Client: My target is ImmR, a helix-turn-helix transcriptional regulator from Pelotomaculum. Its sequence, possibly just one domain, is: MTLGRRLKKARESRELTQVELGRLIGVTDATINRYEKDLRSPDPSTLKKLASVLETSVDYLLETTKGPDHDFEQLWPEGIKVLRRAHNKLSDTERERMLRLINAFIKEAEDEAEKGKK

My starting minibinder is: SDKKLEKYIEEIREMIKQIAKEFGVSKEIVKPQMLEFASQVVELKEKNGDSEDLEEEMKKLMKKMYKALKKAKNQ

This is the structural model for those sequences.
């Protein structure tokens, strides 16, 4: 998603028109429309005003990360926070032990499922 | 680096998918159980440091998760 699309989504979630948002931050509705169409980029001070009025963050509006990790974070943000902490606090060896235990658990469950399929 | 983190997260995501398949429950049931397990492992590490008992404690936490998933399947 582009900055303009995120801006439009945040504005609509607050039930604001382009005119109302422009009034709140001191620009015209035409300027808001240009931002939302990615035809003009807000400068840093305008971006801070937009984030404040829309009750979001500059980081959300500027998010340019793409790929599988980005989609996973959007679907499971609390899980990513915990897993990031685990990644940072555990050594490489300790993370490997954790993954091995989870894999052994999966294998045990798979074996039990096969026994039950008679 | 961010590459190692991305790989770690993706491995956990695939494990959640497989657990859901083997237990016959939705991923939405497995996700909170995996989060609880991961959080408890980090707490053990922070509490005990480089404890040689970490693996044994992780095994106890895995048994707890197993019971929780079995209970959820039967509901």
């Amino acid at each position: 998603m582009t900055l303009g699309r995120r801006l439009k989504k945040a504005r609509e979630s607050r039930e604001l028109t382009q005119v109302e948002l422009g009034r709140l931050i001191g620009v015209t509705d035409a300027t808001i429309n240009r931002y939302e169409k990615d035809l003009r980029s807000p400068d840093p001070s305008t971006l801070k005003k937009l984030a404040s009025v829309l009750e979001t963050s500059v980081d959300y509006l500027l998010e340019t990360t793409k790929g599988p990790d980005h989609d996973f974070e959007q679907l499971w943000p609390e899980g990513i926070k915990v897993l990031r902490r685990a990644h940072n606090k555990l050594s490489d060896t300790e993370r490997e032990r954790m993954l091995r235990l989870i894999n052994a658990f999966i294998k045990e469950a798979e074996d039990e499922a096969e026994k039950g399929k008679k | 680096s961010d590459k190692k983190l991305e790989k770690y997260i993706e491995e956990i995501r695939e494990m959640i998918k497989q657990i859901a398949k083997e237990f016959g429950v939705s991923k939405e049931i497995v996700k909170p159980q995996m989060l609880e397990f991961a959080s408890q492992v980090v707490e053990l590490k922070e509490k005990n440091g480089d404890s040689e008992d970490l693996e044994e404690e992780m095994k106890k936490l895995m048994k707890k998760m197993y019971k929780a998933l079995k209970k959820a399947k039967n509901q």

Where is the site?

Consultant: It lies on the helices toward the target's C-terminus, roughly P68 to E110, which the binder meets with three helices. All structures and outcomes here are computed, and none has been confirmed by experiment. Mutated positions are the binder's, and the partners they touch are the target's. Each trial is compared with the parent, the best design so far.

Client: Does the variant with E to I at position 6, K to N at 31 and E to D at 46 bind more tightly than the parent?

Consultant: No, just as tightly, by prediction. Position 6 stays off the interface, N31 keeps the contact with target W76, and the shorter acid at 46 trades a salt bridge with R85 for one with K89.

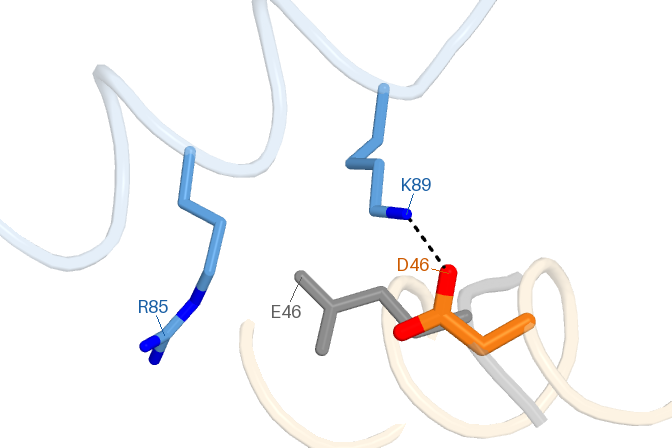
E to D at 46 beside target R85 and K89, with the old side chain gray, the new one orange and target residues blue. Here and below, any dashes link polar atoms that lie close in one sampled model; some don't hold up in repeat predictions, and the text doesn't count them.

Client: What affinity change is expected from K to R at position 31 alone?

Consultant: None to speak of is predicted. Both long, positive side chains lie against target W76, so the parent stays.

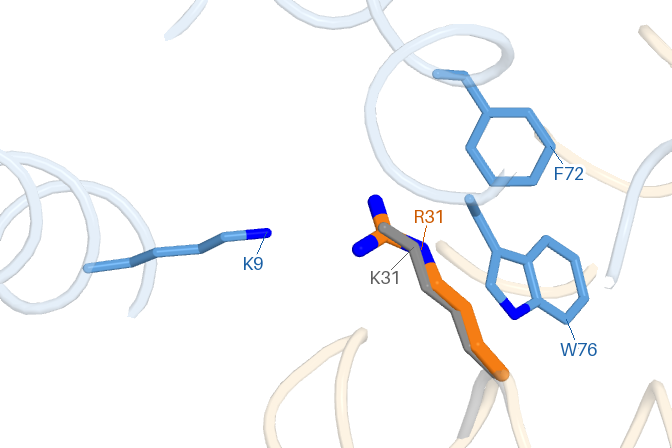
K to R at 31 near target F72 and W76.

Client: How does binding shift, if at all, with M to Q at position 15?

Consultant: It shifts upward in the prediction. Methionine rests against target L99, I102 and I106. Glutamine still touches both isoleucines, while hydrogen bonding to N103 and the backbone of L99. The likely advantage is an amide that satisfies polar groups within an otherwise greasy patch. This variant becomes the parent.

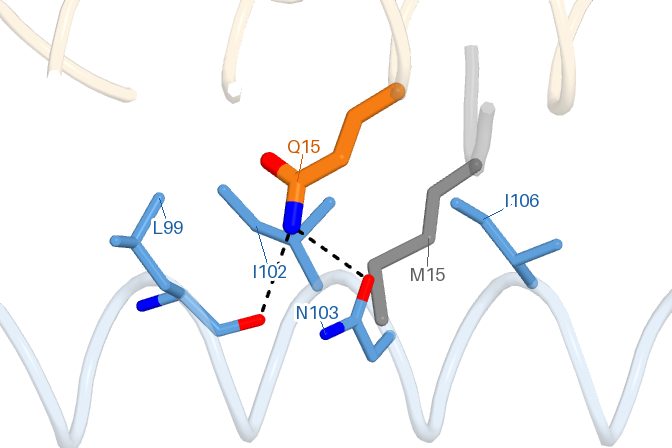
M to Q at 15 among target L99, I102, N103 and I106.

Client: Should I prioritize L to H at position 35, F to E at 37 and V to M at 42?

Consultant: No, predicted binding falls sharply, and the complex can no longer be placed reliably. In the parent, these second-helix residues cover target W76 and V82, M98 and I102, and R85 and A86, respectively. A charge facing hydrophobic M98 and I102 is a plausible cause, but the mutations cannot be separated.

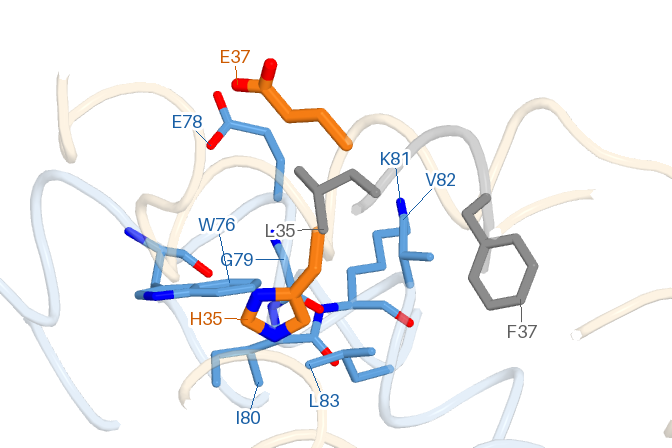
L to H at 35 and F to E at 37, overlaid on the parent's pose near target W76 to L83.

Client: Any binding benefit from Y to F at position 8, K to E at 45 and M to S at 65?

Consultant: No predicted benefit, no harm. F8 keeps tyrosine's neighbors and adds target L83. E45 now faces the like charge of E94, its former salt bridge partner, but pairs with R97, while S65 lets go of F105. The pose shifts, and these changes may offset one another.

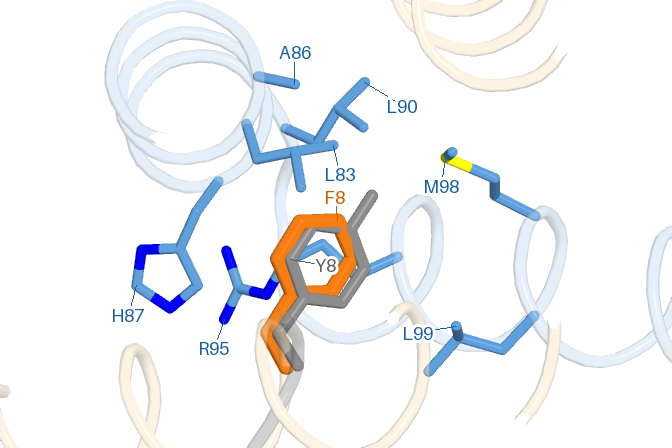
Y to F at 8 amid target L83, H87, R95 and L99.

Client: Does L to F at position 54 tighten binding?

Consultant: No, the modelled binding is about equal. Either residue touches target E94, and the larger ring finds no new hydrophobic partner.

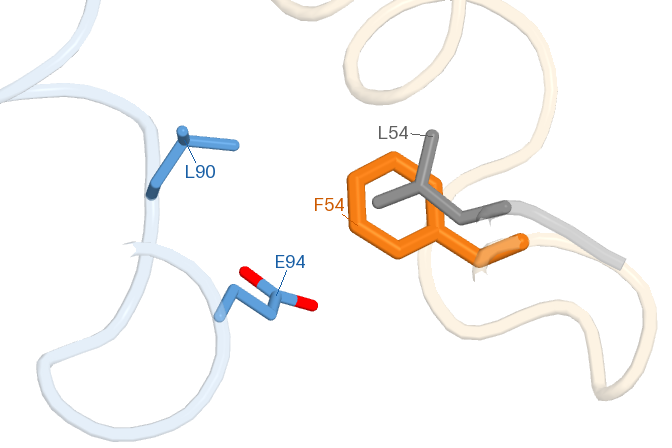
L to F at 54 near target L90 and E94.

Client: What is the expected affinity change for S to V at position 1?

Consultant: A predicted decrease. Serine only grazes target H87, and valine makes no lasting contact. So faint a contact does not really explain the drop.

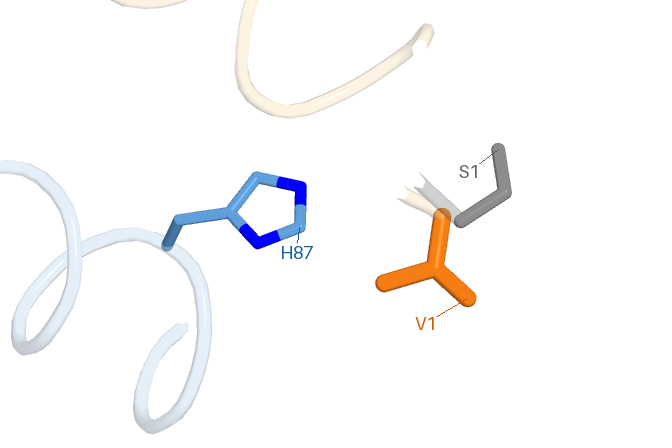
S to V at 1 near target H87.

Client: How does binding shift with E to L at position 22, F to L at 23 and Y to R at 66?

Consultant: The prediction moves upward. L22 removes a negative charge beside target E110 and lies against I106, A109 and E110. R66 still touches F105, exchanging tyrosine's hydrogen bond to E112 for a salt bridge with E108. L23 gives up most of phenylalanine's contact with F105 and A109. A better charge match with this acidic end of the site may explain the gain, though no mutation is isolated. All three pass into the new parent.

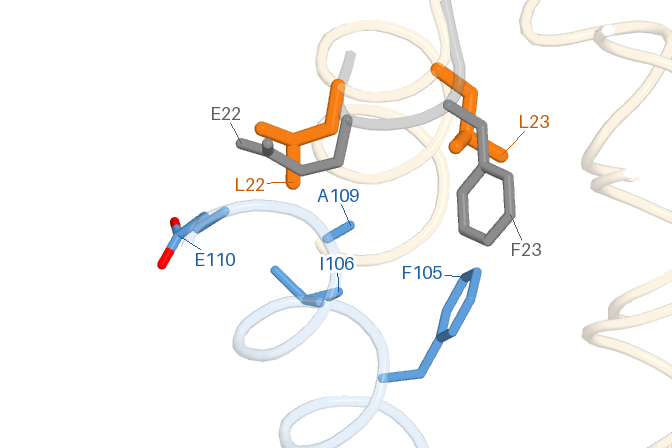
E to L at 22 and F to L at 23 beside target F105, I106, A109 and E110.

Client: Should I prioritize L to Q at position 5, A to Y at 38 and K to M at 45?

Consultant: No, expected binding falls steeply. Q5 adds a hydrogen bond to target N88, but M45 forfeits the salt bridge with E94. Y38 presses against L83 and M98, which alanine only brushes, while binder Y8 and I12 lose hydrophobic contacts. The bulky ring may be crowding the center of the interface.

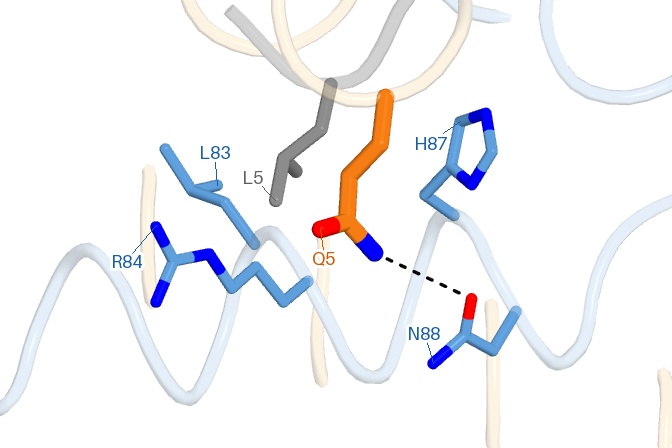
L to Q at 5 beside target R84, H87 and N88.

Client: Any benefit from I to M at position 9, Q to M at 15 and E to K at 55?

Consultant: None, the set is a predicted liability. M9 keeps target I80 and L83, but M15 surrenders the hydrogen bonds to L99 and N103, undoing an earlier gain. K55 also puts a positive charge beside R97. Either could contribute.

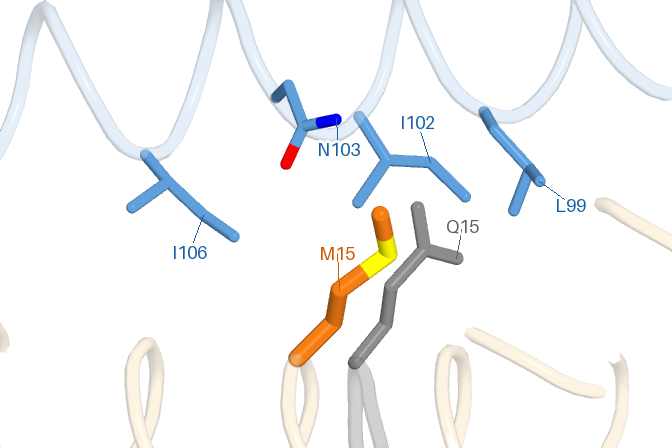
Q to M at 15 among target L99, I102, N103 and I106.

Client: Does the variant with Y to L at position 8, I to L at 19 and M to F at 62 bind more tightly?

Consultant: No, about as tightly in the model. L8 loses target A86 and R95 but holds L83, H87 and L99. L19 keeps F105 and I106, and F62 keeps L101 and F105 while losing I102. These spots seem to tolerate different hydrophobic shapes.

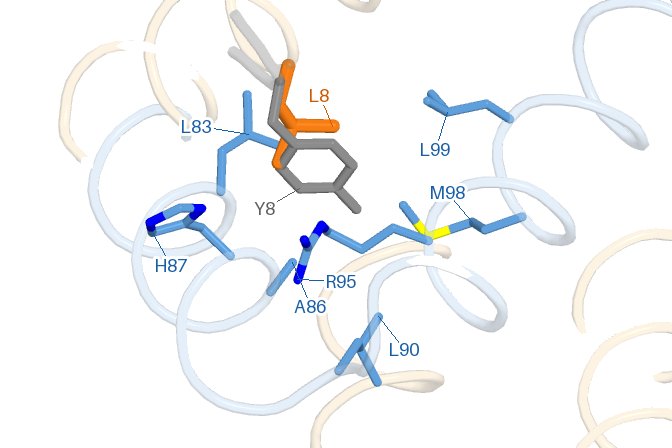
Y to L at 8 amid target L83, H87 and L99.

Client: What affinity change is expected from K to R at position 4, R to H at 13 and F to Q at 37?

Consultant: A large predicted decrease, with no dependable binding arrangement. In the parent, K4 pairs with target D92, R13 skims H70, and F37 covers M98 and I102. Suspicion falls on a polar residue again replacing F37, although the others may contribute.

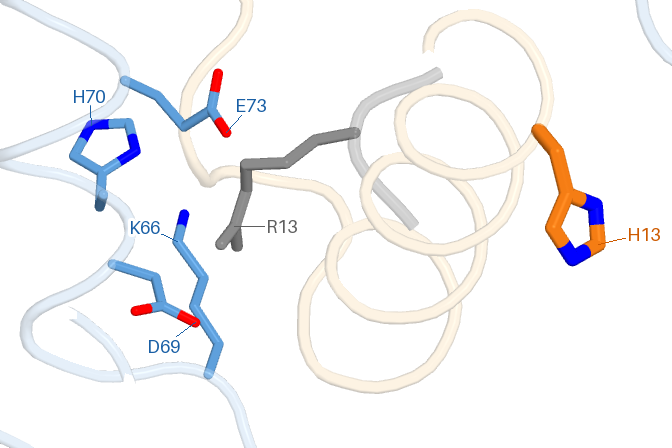
R to H at 13, overlaid on the parent's pose near target D69, H70 and E73.

Client: How does binding shift with L to Q at position 5, Y to H at 8 and E to F at 10?

Consultant: Downward, as modelled. Q5 gains hydrogen bonds to target R84 and N88, and position 10 stays clear of the target. H8 loses L83 and A86, so the smaller, more polar ring may suit that hydrophobic surface poorly. However, Q5 also appears in an earlier weakened variant and could share the blame.

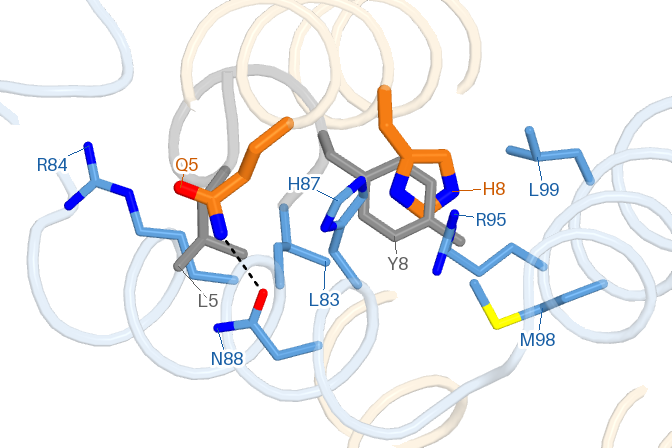
Y to H at 8 and L to Q at 5 near target L83, R84, H87 and N88.

Client: Should I prioritize I to W at position 9, Q to M at 15 and F to L at 37?

Consultant: No, computed binding falls heavily. W9 adds target R84 to I80 and L83, but binder E11 and I12 lose L99, perhaps because the large ring pushes the first helix away. M15 again lacks glutamine's hydrogen bonds, and L37 reaches I102 but not M98.

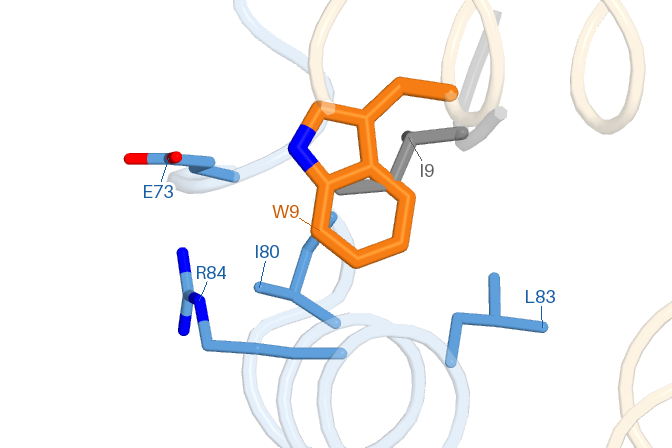
I to W at 9 beside target I80, L83 and R84.

Client: Any benefit from S to M at position 1, E to W at 6 and V to D at 42?

Consultant: None, they are a serious liability in the prediction. Neither M1 nor W6 holds the target. D42 forms a salt bridge with target K89, but binder E46 loses its own with R85. Aspartate may be poorly suited to lying against A86, and it favors helices only weakly. Replacing S1 is also suspect, given the valine result.

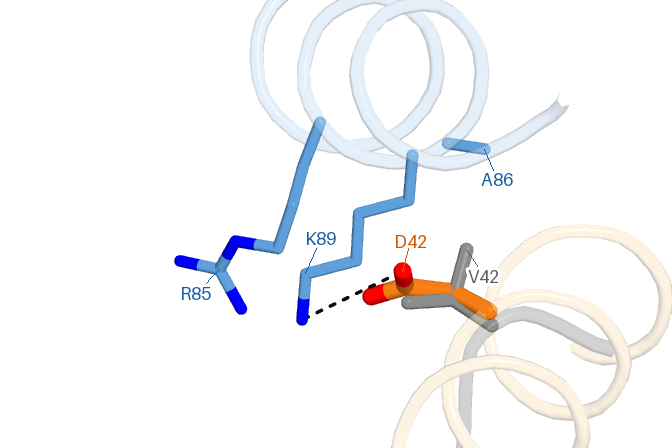
V to D at 42 beside target R85, A86 and K89.

Client: Does L to E at position 5 give tighter binding?

Consultant: No, predicted binding is level. Glutamate keeps leucine's contacts with target R84 and H87 and adds a salt bridge to R84. Exposed charge pairs often gain little, because water already satisfies both partners.

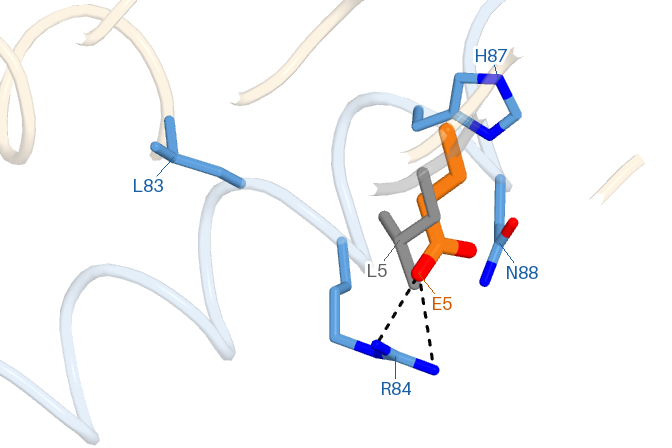
L to E at 5 beside target R84 and H87.

Client: What affinity change is expected from I to M at position 12, R to Q at 13 and L to V at 54?

Consultant: A computed decrease. M12 adds target I102 to L83 and L99, and Q13 meets F72. However, the shorter V54 no longer reaches E94, and binder M58 loses M98. The third helix may sit less snugly, but the contacts give no clear verdict.

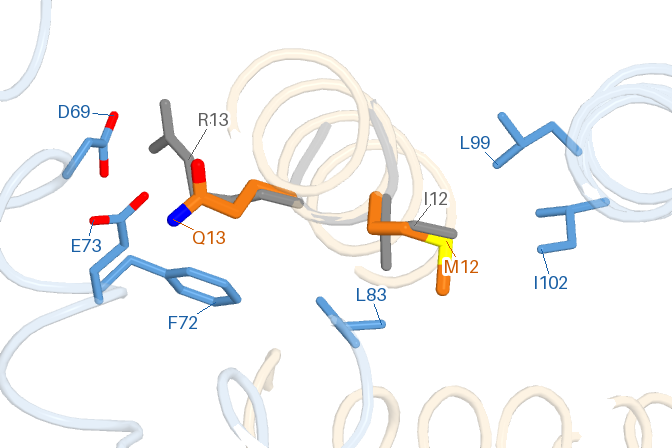
R to Q at 13 and I to M at 12 near target F72, L83, L99 and I102.

Client: How does binding shift with I to V at position 16, K to R at 31 and F to L at 37?

Consultant: It is predicted to shift downward. V16 falls short of target W76, while R31 touches F72 as well as W76. L37 keeps M98 and I102, though with a smaller side chain. Since R31 alone is neutral in an earlier parent, the lost hydrophobic bulk at 16 or 37 is the likelier cause.

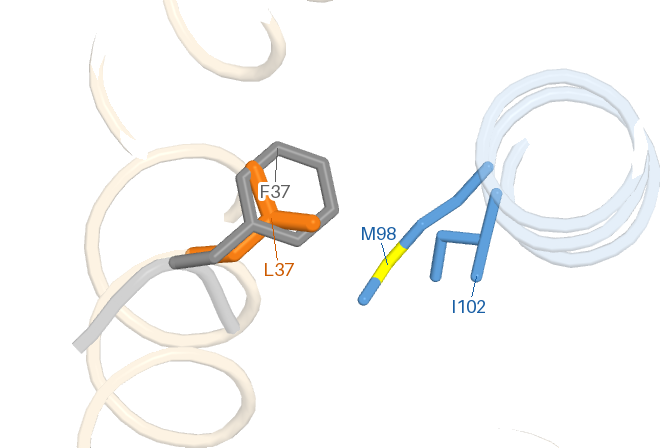
F to L at 37 against target M98 and I102.

Client: Should I prioritize K to T at position 4, L to K at 35 and K to R at 59?

Consultant: Yes, predicted binding rises, and this becomes the parent. T4 trades a salt bridge with target D92 for a hydrogen bond to H87. K35 keeps W76, E78 and V82 and adds G79. Its hydrocarbon stem can stand in for leucine, and its charge may suit nearby E78, though no salt bridge appears. R59 still touches L101. Elsewhere, binder R13 pairs with D69 and I16 reaches F72. The credit belongs to the set.

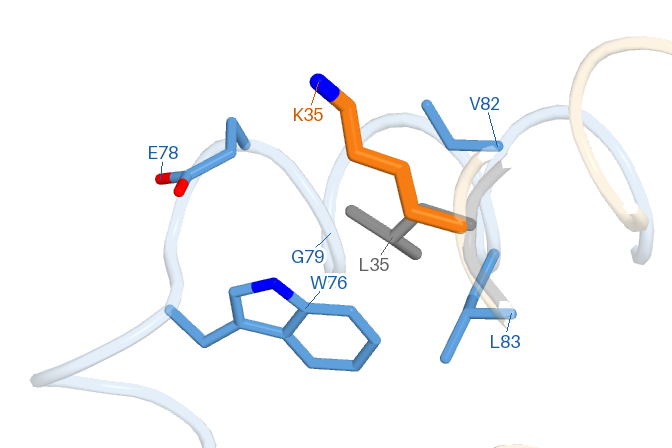
L to K at 35 beside target W76, E78, G79 and V82.

Client: Which design is best overall?

Consultant: That one, which is predicted to bind far better than the start, with a confidently modelled interface. It carries T4, Q15, L22, L23, K35, R59 and R66: SDKTLEKYIEEIREQIKQIAKLLGVSKEIVKPQMKEFASQVVELKEKNGDSEDLEEEMRKLMKKMRKALKKAKNQ

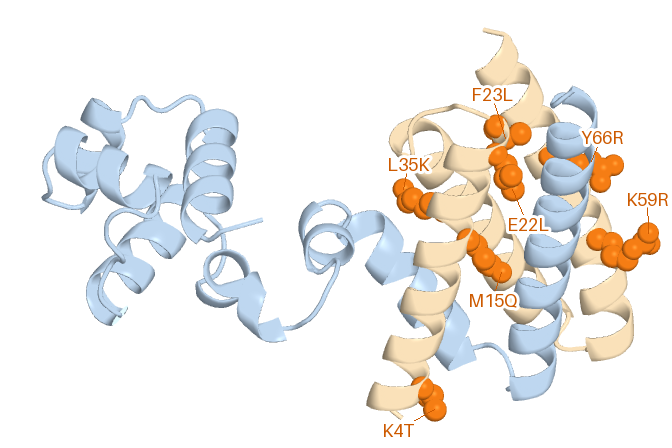
The final complex, with the target pale blue, the binder pale orange and side chains that differ from the start as orange spheres.

Client: What does this target want from a binder?

Consultant: The predictions favor a hydrophobic center with well-placed polar groups. Binder Y8, I9, I12 and I16 cover target F72, W76, I80, L83 and L99, while I19, F37, M58 and M62 cover M98, L101, I102, F105 and I106. Position 8 appears to accept tyrosine, phenylalanine or leucine. Every variant replacing F37 fares worse, although none changes it alone.

The clearest single preference is glutamine at 15, hydrogen bonding to target N103 and the L99 backbone. With evidence only from combinations, the predictions also favor leucine at 22 and arginine at 66 by the acidic E108 and E110, threonine at 4 by H87, and lysine at 35 by W76 and E78.

They argue for keeping S1 and, more tentatively, for avoiding polar residues at 37, large rings at 9 and 38, aspartate at 42, and shorter side chains at 16 and 54. An extra salt bridge or hydrogen bond at the rim does not by itself promise better predicted binding.